Interviewer: The target is a BLUF domain-containing protein from Acinetobacter shaoyimingii: MLYQFCYCSTASTKPPEIFDDLRSILTEAYHFNHYHEISGVLYYADGYFFQCVEGEKQHLDQLVEKLKKDQRHKDLKFYGFKIIAERNFAAWKMKYVARHSEIKTYLSDLGFDSFNLNDLDDDAIDILLDILIKADDQPLKSPD

The starting binder is a nanobody, numbered sequentially: EVQLVESGGGLVQAGGSLRLSCVASGIDIEYRMMAWYRQPPGNERDWVATIDGDTTYYADSVKGRFTVSRDNAKNTLYLQMNSLEPEDTATYYCWDFLLNIWGQGTLVTVSS

The predicted pose of the binder on its target:
């Protein structure tokens, strides 16, 4: 049974420390996701994270517990699990999307004047996810 | 092979301006997270500015004086430095986040 969950959170650090945190997060996510056959996407903008992951429920439950203990972010908002028929991010252990202008324009058109991902409702999350699915990939170079 | 090559450094008097260039090859810089760092003589490398997509971030010491930008057609990252001070004297490096690669640097010397 293939599951998906999404979450938003607030970064604990600011520039420049956030850039070191972001690299370590992506590297750790790549390795964890590779080992557990998880795929997903990470989006960071203006102090906020959004992540969507796909895989077996048991492994996603492990990831949720890791996320709750991770000090590099706070104010976690989980959108729950849903069953999916197919992976949306099968080519990536963790896709990183940097299409900030496109995403910001979309959110502005919906009436959001700040880029606070924690303010998004379920419908906005579904549309954000569709944008992230369709975005050109910018794969993180594997450390190994 | 991916390379970043900085240029535009030189000697400038305090209060002057200088524009640094970082020409990338082997990658397309559009939307990439890239940054400028600097290493003052005898000191550690310090963060100066980051561009991620079209969002920019600046160290407090350069905010209002420096501007990071890119020209996608030339595959070049820029650092416009205005109101230069002697403490801005450093070797300036271009950096790509995803590949974690650096250029060889360009020296800026600001005389009083």
């Amino acid at each position: 049974m293939l599951y998906q969950f999404c979450y938003c959170s607030t970064a604990s650090t600011k520039p420049p420390e956030i850039f070191d945190d972001l690299r370590s997060i992506l590297t750790e996510a790549y390795h964890f996701n590779h080992y557990h056959e998880i795929s997903g996407v990470l989006y960071y903008a203006d102090g906020y994270f959004f992540q969507c992951v796909e895989g077996e429920k048991q492994h996603l439950d492990q990831l949720v517990e890791k996320l709750k203990k991770d000090q590099r972010h706070k104010d976690l908002k989980f959108y729950g699990f849903k069953i999916i028929a197919e992976r949306n991010f099968a080519a990536w252990k963790m896709k990183y999307v940097a299409r900030h202008s496109e995403i910001k324009t979309y959110l502005s058109d919906l009436g959001f004047d700040s880029f606070n991902l924690n303010d998004l409702d379920d419908d906005a999350i579904d549309i954000l996810l569709d944008i992230l699915i369709k975005a050109d990939d910018q794969p993180l170079k594997s450390p190994d | 092979e991916v390379q970043l090559v900085e240029s535009g450094g030189g000697l400038v008097q305090a209060g002057g301006s200088l524009r640094l260039s970082c020409v990338a090859s082997g990658i397309d810089i559009e939307y990439r997270m890239m940054a400028w760092y600097r290493q003052p003589p005898g000191n550690e490398r310090d963060w100066v500015a980051t561009i991620d997509g079209d969002t920019t971030y600046y160290a407090d010491s350069v905010k209002g004086r420096f501007t990071v930008s890119r020209d996608n057609a030339k595959n070049t990252l820029y650092l416009q430095m205005n109101s230069l001070e002697p403490e801005d004297t450093a070797t300036y490096y271009c950096w790509d986040f995803l590949l974690n690669i650096w250029g060889q640097g360009t020296l800026v010397t600001v005389s009083s």

Designer: All structures and binding effects here are predicted by computer, not measured in a laboratory.

Interviewer: What does R32F+D52E do, in CDR1 and CDR2?

Designer: It underperforms badly in silico. In the parent, Arg32 only grazes the target's Gln138, and Asp52 its Tyr44. The variant has no reliable pose, and neither swap can be blamed individually. The starting design remains the parent.

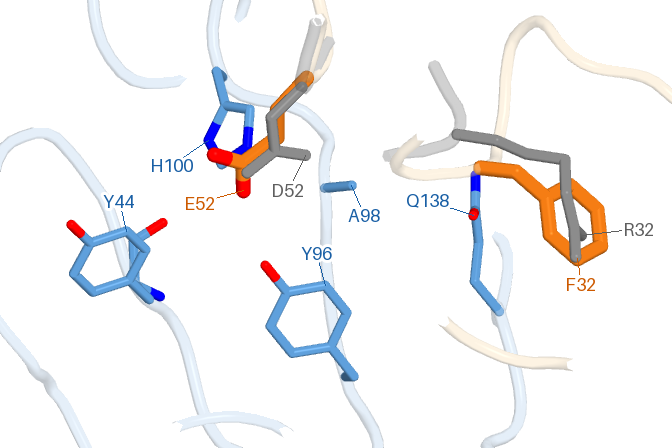
R32F+D52E near the target's Tyr44 and Gln138, with old side chains gray, new ones orange and target residues blue. Here and below, any dashes link polar atoms that lie close in one sampled model; only those that persist from model to model count as bonds in the text.

Interviewer: What about Y57I, in CDR2?

Designer: Predicted affinity is lower, so the parent stays. Tyr57 rests against the target's Pro15, while the isoleucine variant cannot be placed with confidence. Aromatic rings stack well on proline, and a branched aliphatic side chain may be a poor substitute.

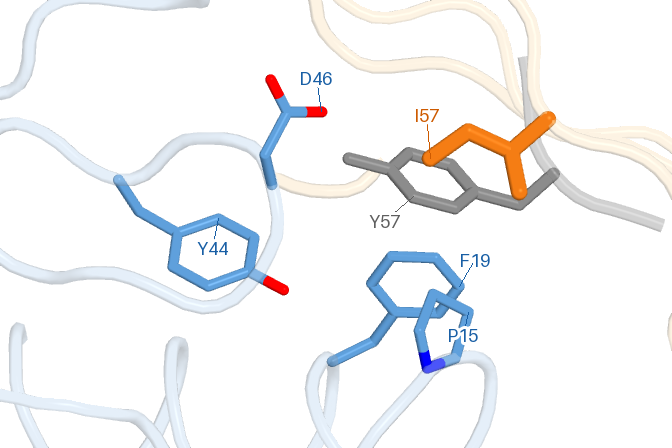
Y57I with the target's Pro15 and Phe19.

Interviewer: And M33Y, in CDR1?

Designer: The predicted effect is strongly negative, and the swap is dropped. Met33 lies against the target's Phe19; with tyrosine, no dependable pose emerges. Flexible methionine can presumably mold itself to that ring in a way rigid tyrosine cannot.

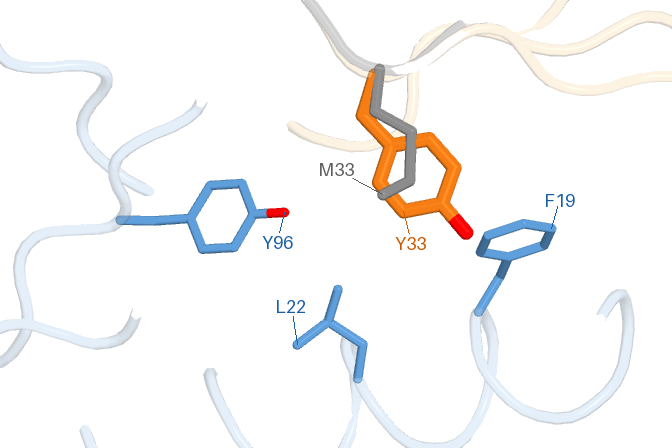
M33Y beside the target's Phe19, Leu22 and Tyr96.

Interviewer: How does G53R fare, in CDR2?

Designer: By the model, it is much less likely to bind, so it is discarded. Gly53 has no consistent target contact, and the variant's pose is uncertain. The contacts don't explain this, though a positive charge near the target's Arg99 could be unwelcome.

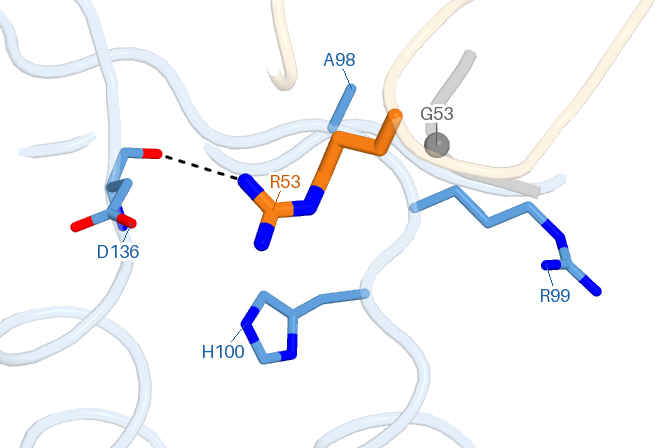
G53R near the target's Ala98, Arg99 and His100.

Interviewer: What happens when Y57V+F97L changes CDR2 and CDR3 together?

Designer: Predicted affinity falls sharply, and the parent stands. Besides Tyr57's contact with the target's Pro15, the pair disturbs Phe97, which sits against the target's helical Leu22, Arg23 and Leu26 and hydrogen-bonds to Arg23 through its backbone. No convincing pose remains. Smaller side chains may cover these surfaces poorly, but their shares of the loss are unknown.

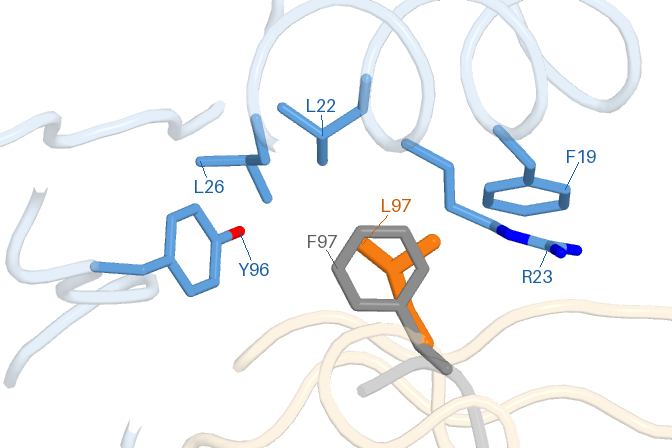
F97L with the target's Leu22, Arg23 and Leu26.

Interviewer: What does D52Y do?

Designer: It underperforms by a wide margin in silico and is set aside. Asp52 just brushes the target's Tyr44, and the tyrosine variant has no trustworthy placement. The ring may be too bulky here, or the acidic group may matter.

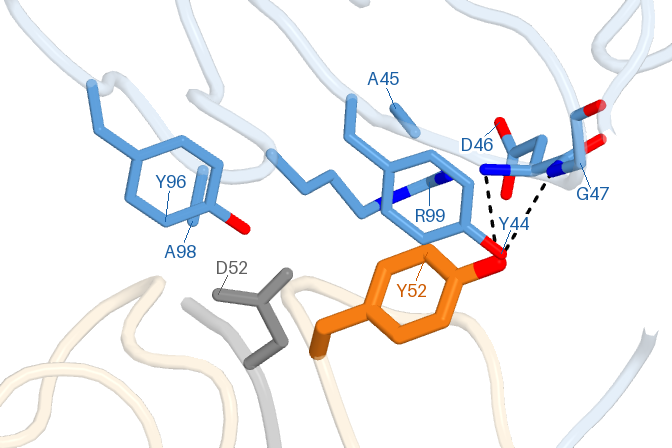
D52Y near the target's Tyr44, Asp46 and Tyr96.

Interviewer: And D52A+L99W?

Designer: The predicted effect is heavily negative, leaving the parent unchanged. Alanine removes the carboxylate near the target's Tyr44, while tryptophan enlarges a CDR3 residue that leans on the target's Lys141. Either could be responsible, and no clear pose survives to settle it.

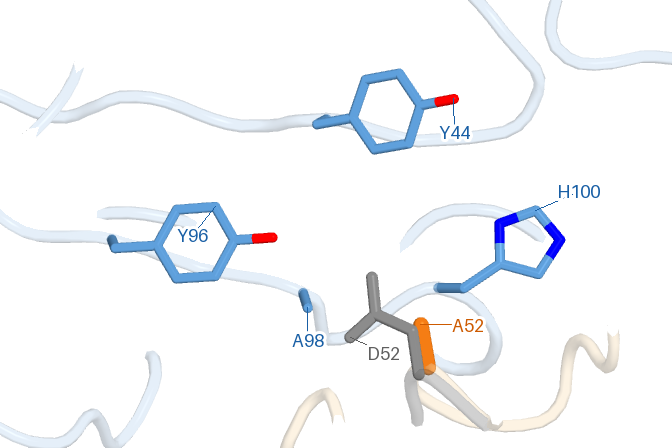
D52A near the target's Tyr44 and Tyr96.

Interviewer: How about T50Y, in CDR2?

Designer: It is far less likely to bind, by the model, and is not kept. Thr50 fits against the target's Phe19, whereas the variant finds no credible pose. I suspect a space suited to compact threonine cannot hold tyrosine.

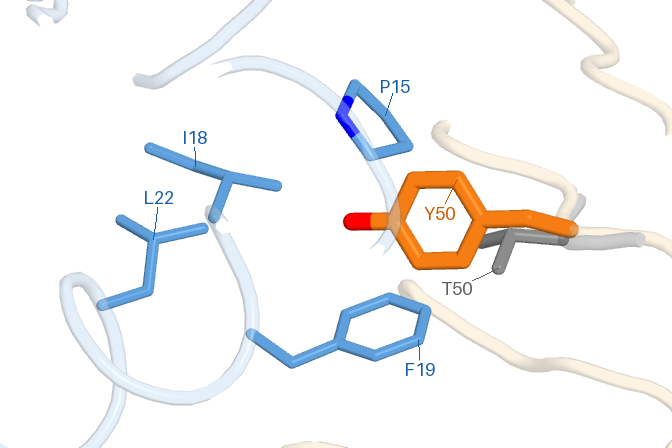
T50Y with the target's Pro15, Ile18 and Phe19.

Interviewer: What comes of D54L, also in CDR2?

Designer: Predicted affinity is higher, and this becomes the parent. Asp54 has no stable partner, but Leu54 settles against the target's Lys104, plausibly using the hydrocarbon part of the lysine. In CDR3, Leu98 gains a backbone-to-backbone hydrogen bond with the target's Lys141, and Asn100 bonds to the backbone of its Ser142.

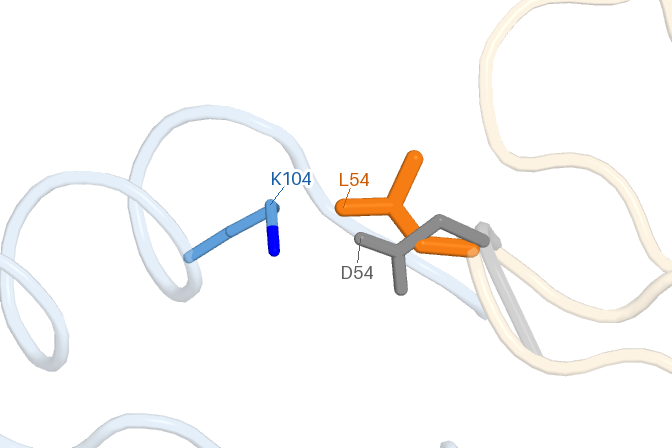
D54L beside the target's Lys104.

Interviewer: What does T50P do to that parent?

Designer: It underperforms severely in silico, so Thr50 stays. Both residues touch the target's Pro15 and Phe19. Elsewhere, the binder's Met33 and Asp52 gain packing, but its framework Trp47 loses Pro15 and its Asn100 loses the Ser142 bond. Those changes hardly explain so large a drop. Proline lacks both threonine's hydroxyl and a backbone NH, and may distort the strand.

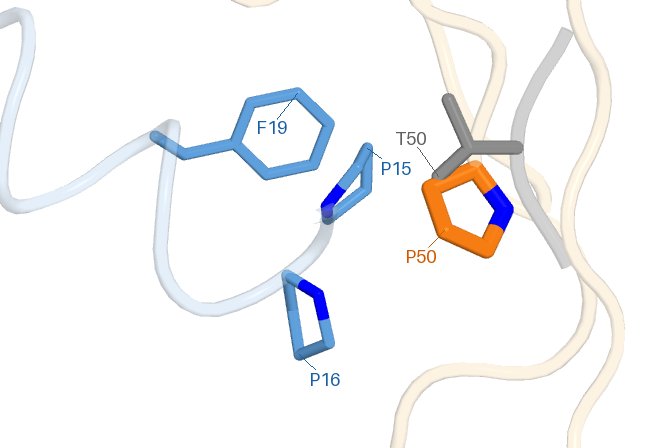
T50P with the target's Pro15, Pro16 and Phe19.

Interviewer: And Y31G, in CDR1?

Designer: Predicted affinity is much lower, and the swap is rejected. Tyr31 spreads across the target's Arg99, Ser101 and Lys104, with a backbone hydrogen bond to Arg99. Glycine keeps only a faint touch on Arg99, and the binder's Asn100 again loses its bond. Removing the ring probably costs both contact surface and loop stiffness.

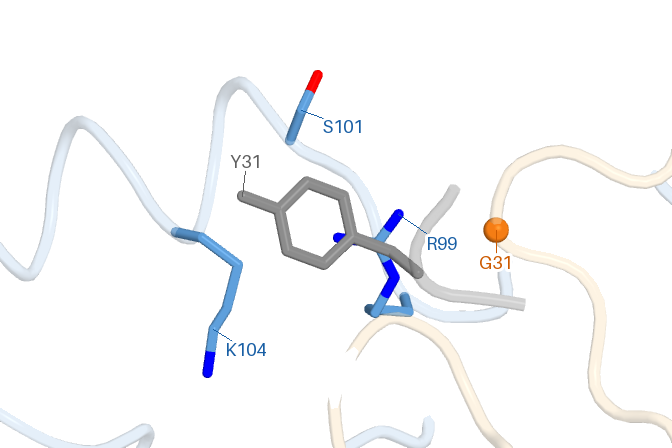
Y31G with the target's Arg99, Ser101 and Lys104.

Interviewer: How does G53Q+L99Q turn out?

Designer: The pair outperforms the parent in silico and replaces it. Gly53 only skims the target's Asp46 and Arg99; Gln53 lies against its Phe115 and makes a backbone hydrogen bond to Asp46. The binder's Asp52 and Leu54 also engage Asp46, and Asp52 bonds to the target's Tyr44. Meanwhile, the binder's Gln99 touches Lys141 more lightly than leucine does, and its Tyr31 loses Lys104. The tighter CDR2 network suggests Gln53 helps, but neither swap is isolated.

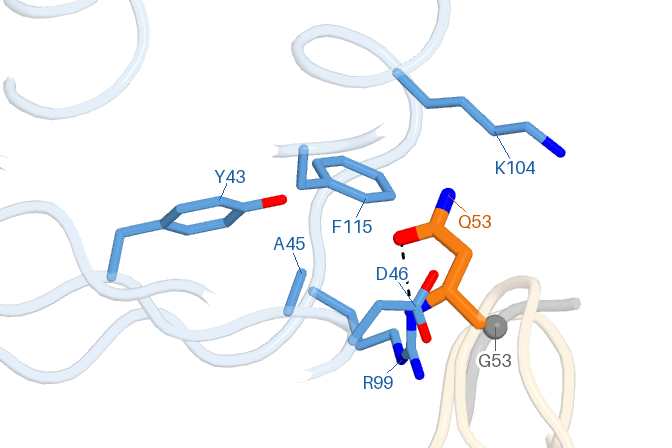
G53Q with the target's Asp46, Arg99 and Phe115.

Interviewer: What about R32Y?

Designer: Predicted affinity is essentially unchanged, so the parent is retained. Arg32 is at the fringe of the target's Arg99, whereas Tyr32 rests on its Ala98. The binder's Gln53 and Leu98 gain contacts, but its Asp52 loses the Tyr44 bond and its Leu54 leaves Lys104. Gains and losses appear to cancel.

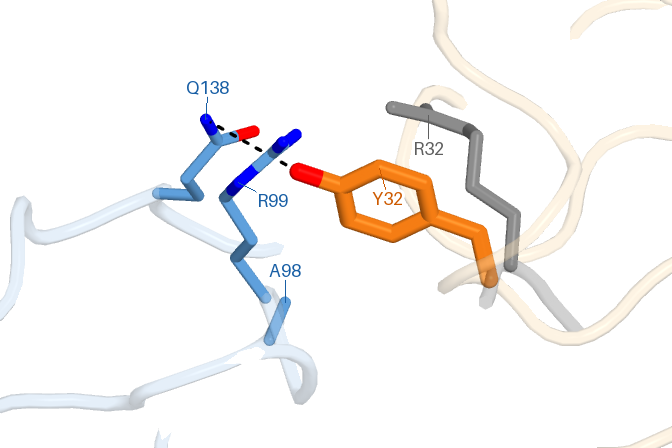
R32Y near the target's Ala98, Arg99 and Gln138.

Interviewer: And T55P+L98N, in CDR2 and CDR3?

Designer: By the model, this variant is much less likely to bind, and both swaps are dropped. The pose shifts: Thr55 contacts the target's Asp46, but Pro55 meets its Ala98 and Arg99. The binder's Leu98 nestles among the target's Tyr96, Gln138 and Leu140 and bonds to Lys141's backbone, while Asn98 makes only glancing contacts. Polar asparagine may suit that site poorly, or proline may reshape CDR2; the pair cannot separate these.

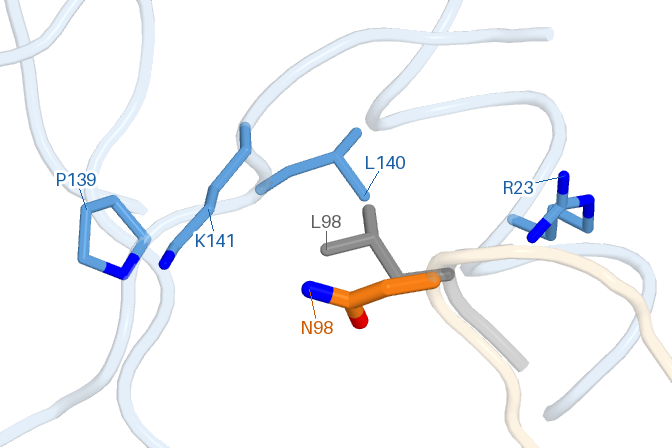
L98N with the target's Pro139, Leu140 and Lys141.

Interviewer: What does D52E do on its own?

Designer: The predicted effect is positive, and the swap is kept. Like aspartate, Glu52 hydrogen-bonds to the target's Tyr44 and sits near the like-charged Asp46, but it also packs against Tyr44 and Pro15, probably thanks to its extra methylene. Aspartate's bond to the Asp46 backbone goes, and the binder's Gln53 gains one. Tyr31 trades the target's Arg99 for His100 and Lys104. The earlier R32F+D52E loss may therefore reflect Phe32 or the different parent.

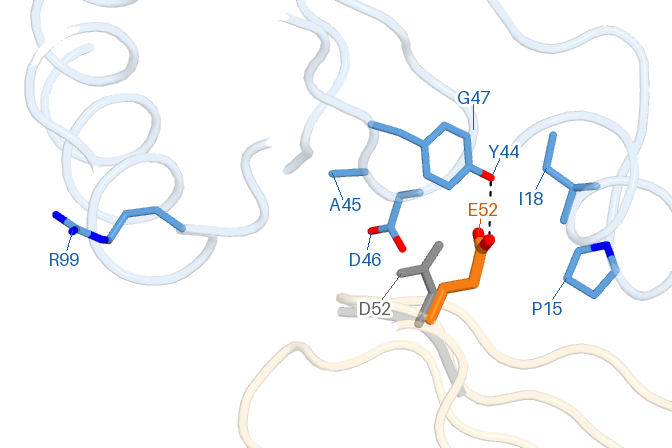
D52E with the target's Pro15, Tyr44 and Asp46.

Interviewer: Which design is best overall?

Designer: That one, carrying D52E+G53Q+D54L+L99Q. It far outperforms the start in silico, with a confidently predicted interface. Its sequence is: EVQLVESGGGLVQAGGSLRLSCVASGIDIEYRMMAWYRQPPGNERDWVATIEQLTTYYADSVKGRFTVSRDNAKNTLYLQMNSLEPEDTATYYCWDFLQNIWGQGTLVTVSS

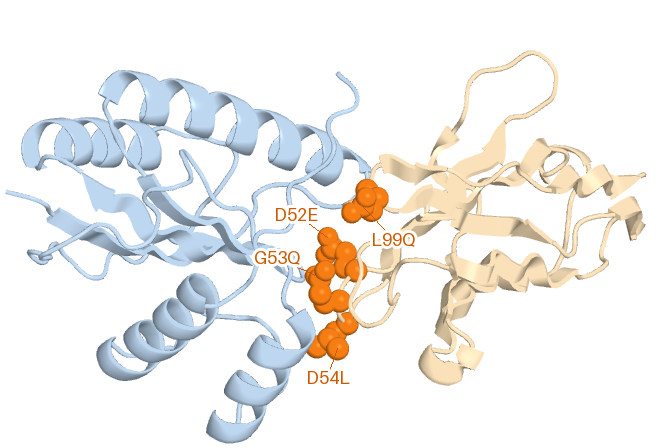
The whole final complex, with the target pale blue, the binder pale orange and side chains that differ from the start as orange spheres.

Interviewer: So what does this target want from a binder?

Designer: The predictions favor hydrophobic cover for the target's Pro15 and Phe19. On the binder, that means flexible Met33, compact Thr50 and aromatic Trp47, Tyr57 and Trp95. In CDR3, Phe97 covers the target's Phe19, Leu22 and Arg23, while Leu98 sits by its Tyr96 and Leu140, though both are changed only in paired swaps.

Around the target's Tyr44 and Asp46, the model prefers a CDR2 that combines hydrogen bonds with packing: a long acidic side chain at 52, neutral polar Gln53, and hydrophobic Leu54 against the target's Lys104 and Phe115. Tyr31 supplies a broad ring for the target's His100, Ser101 and Lys104, while binder position 32 tolerates arginine or tyrosine.

The predictions argue against tyrosine at binder positions 33, 50 and 52, proline at 50, arginine at 53, and giving up the rings at 31 and 57.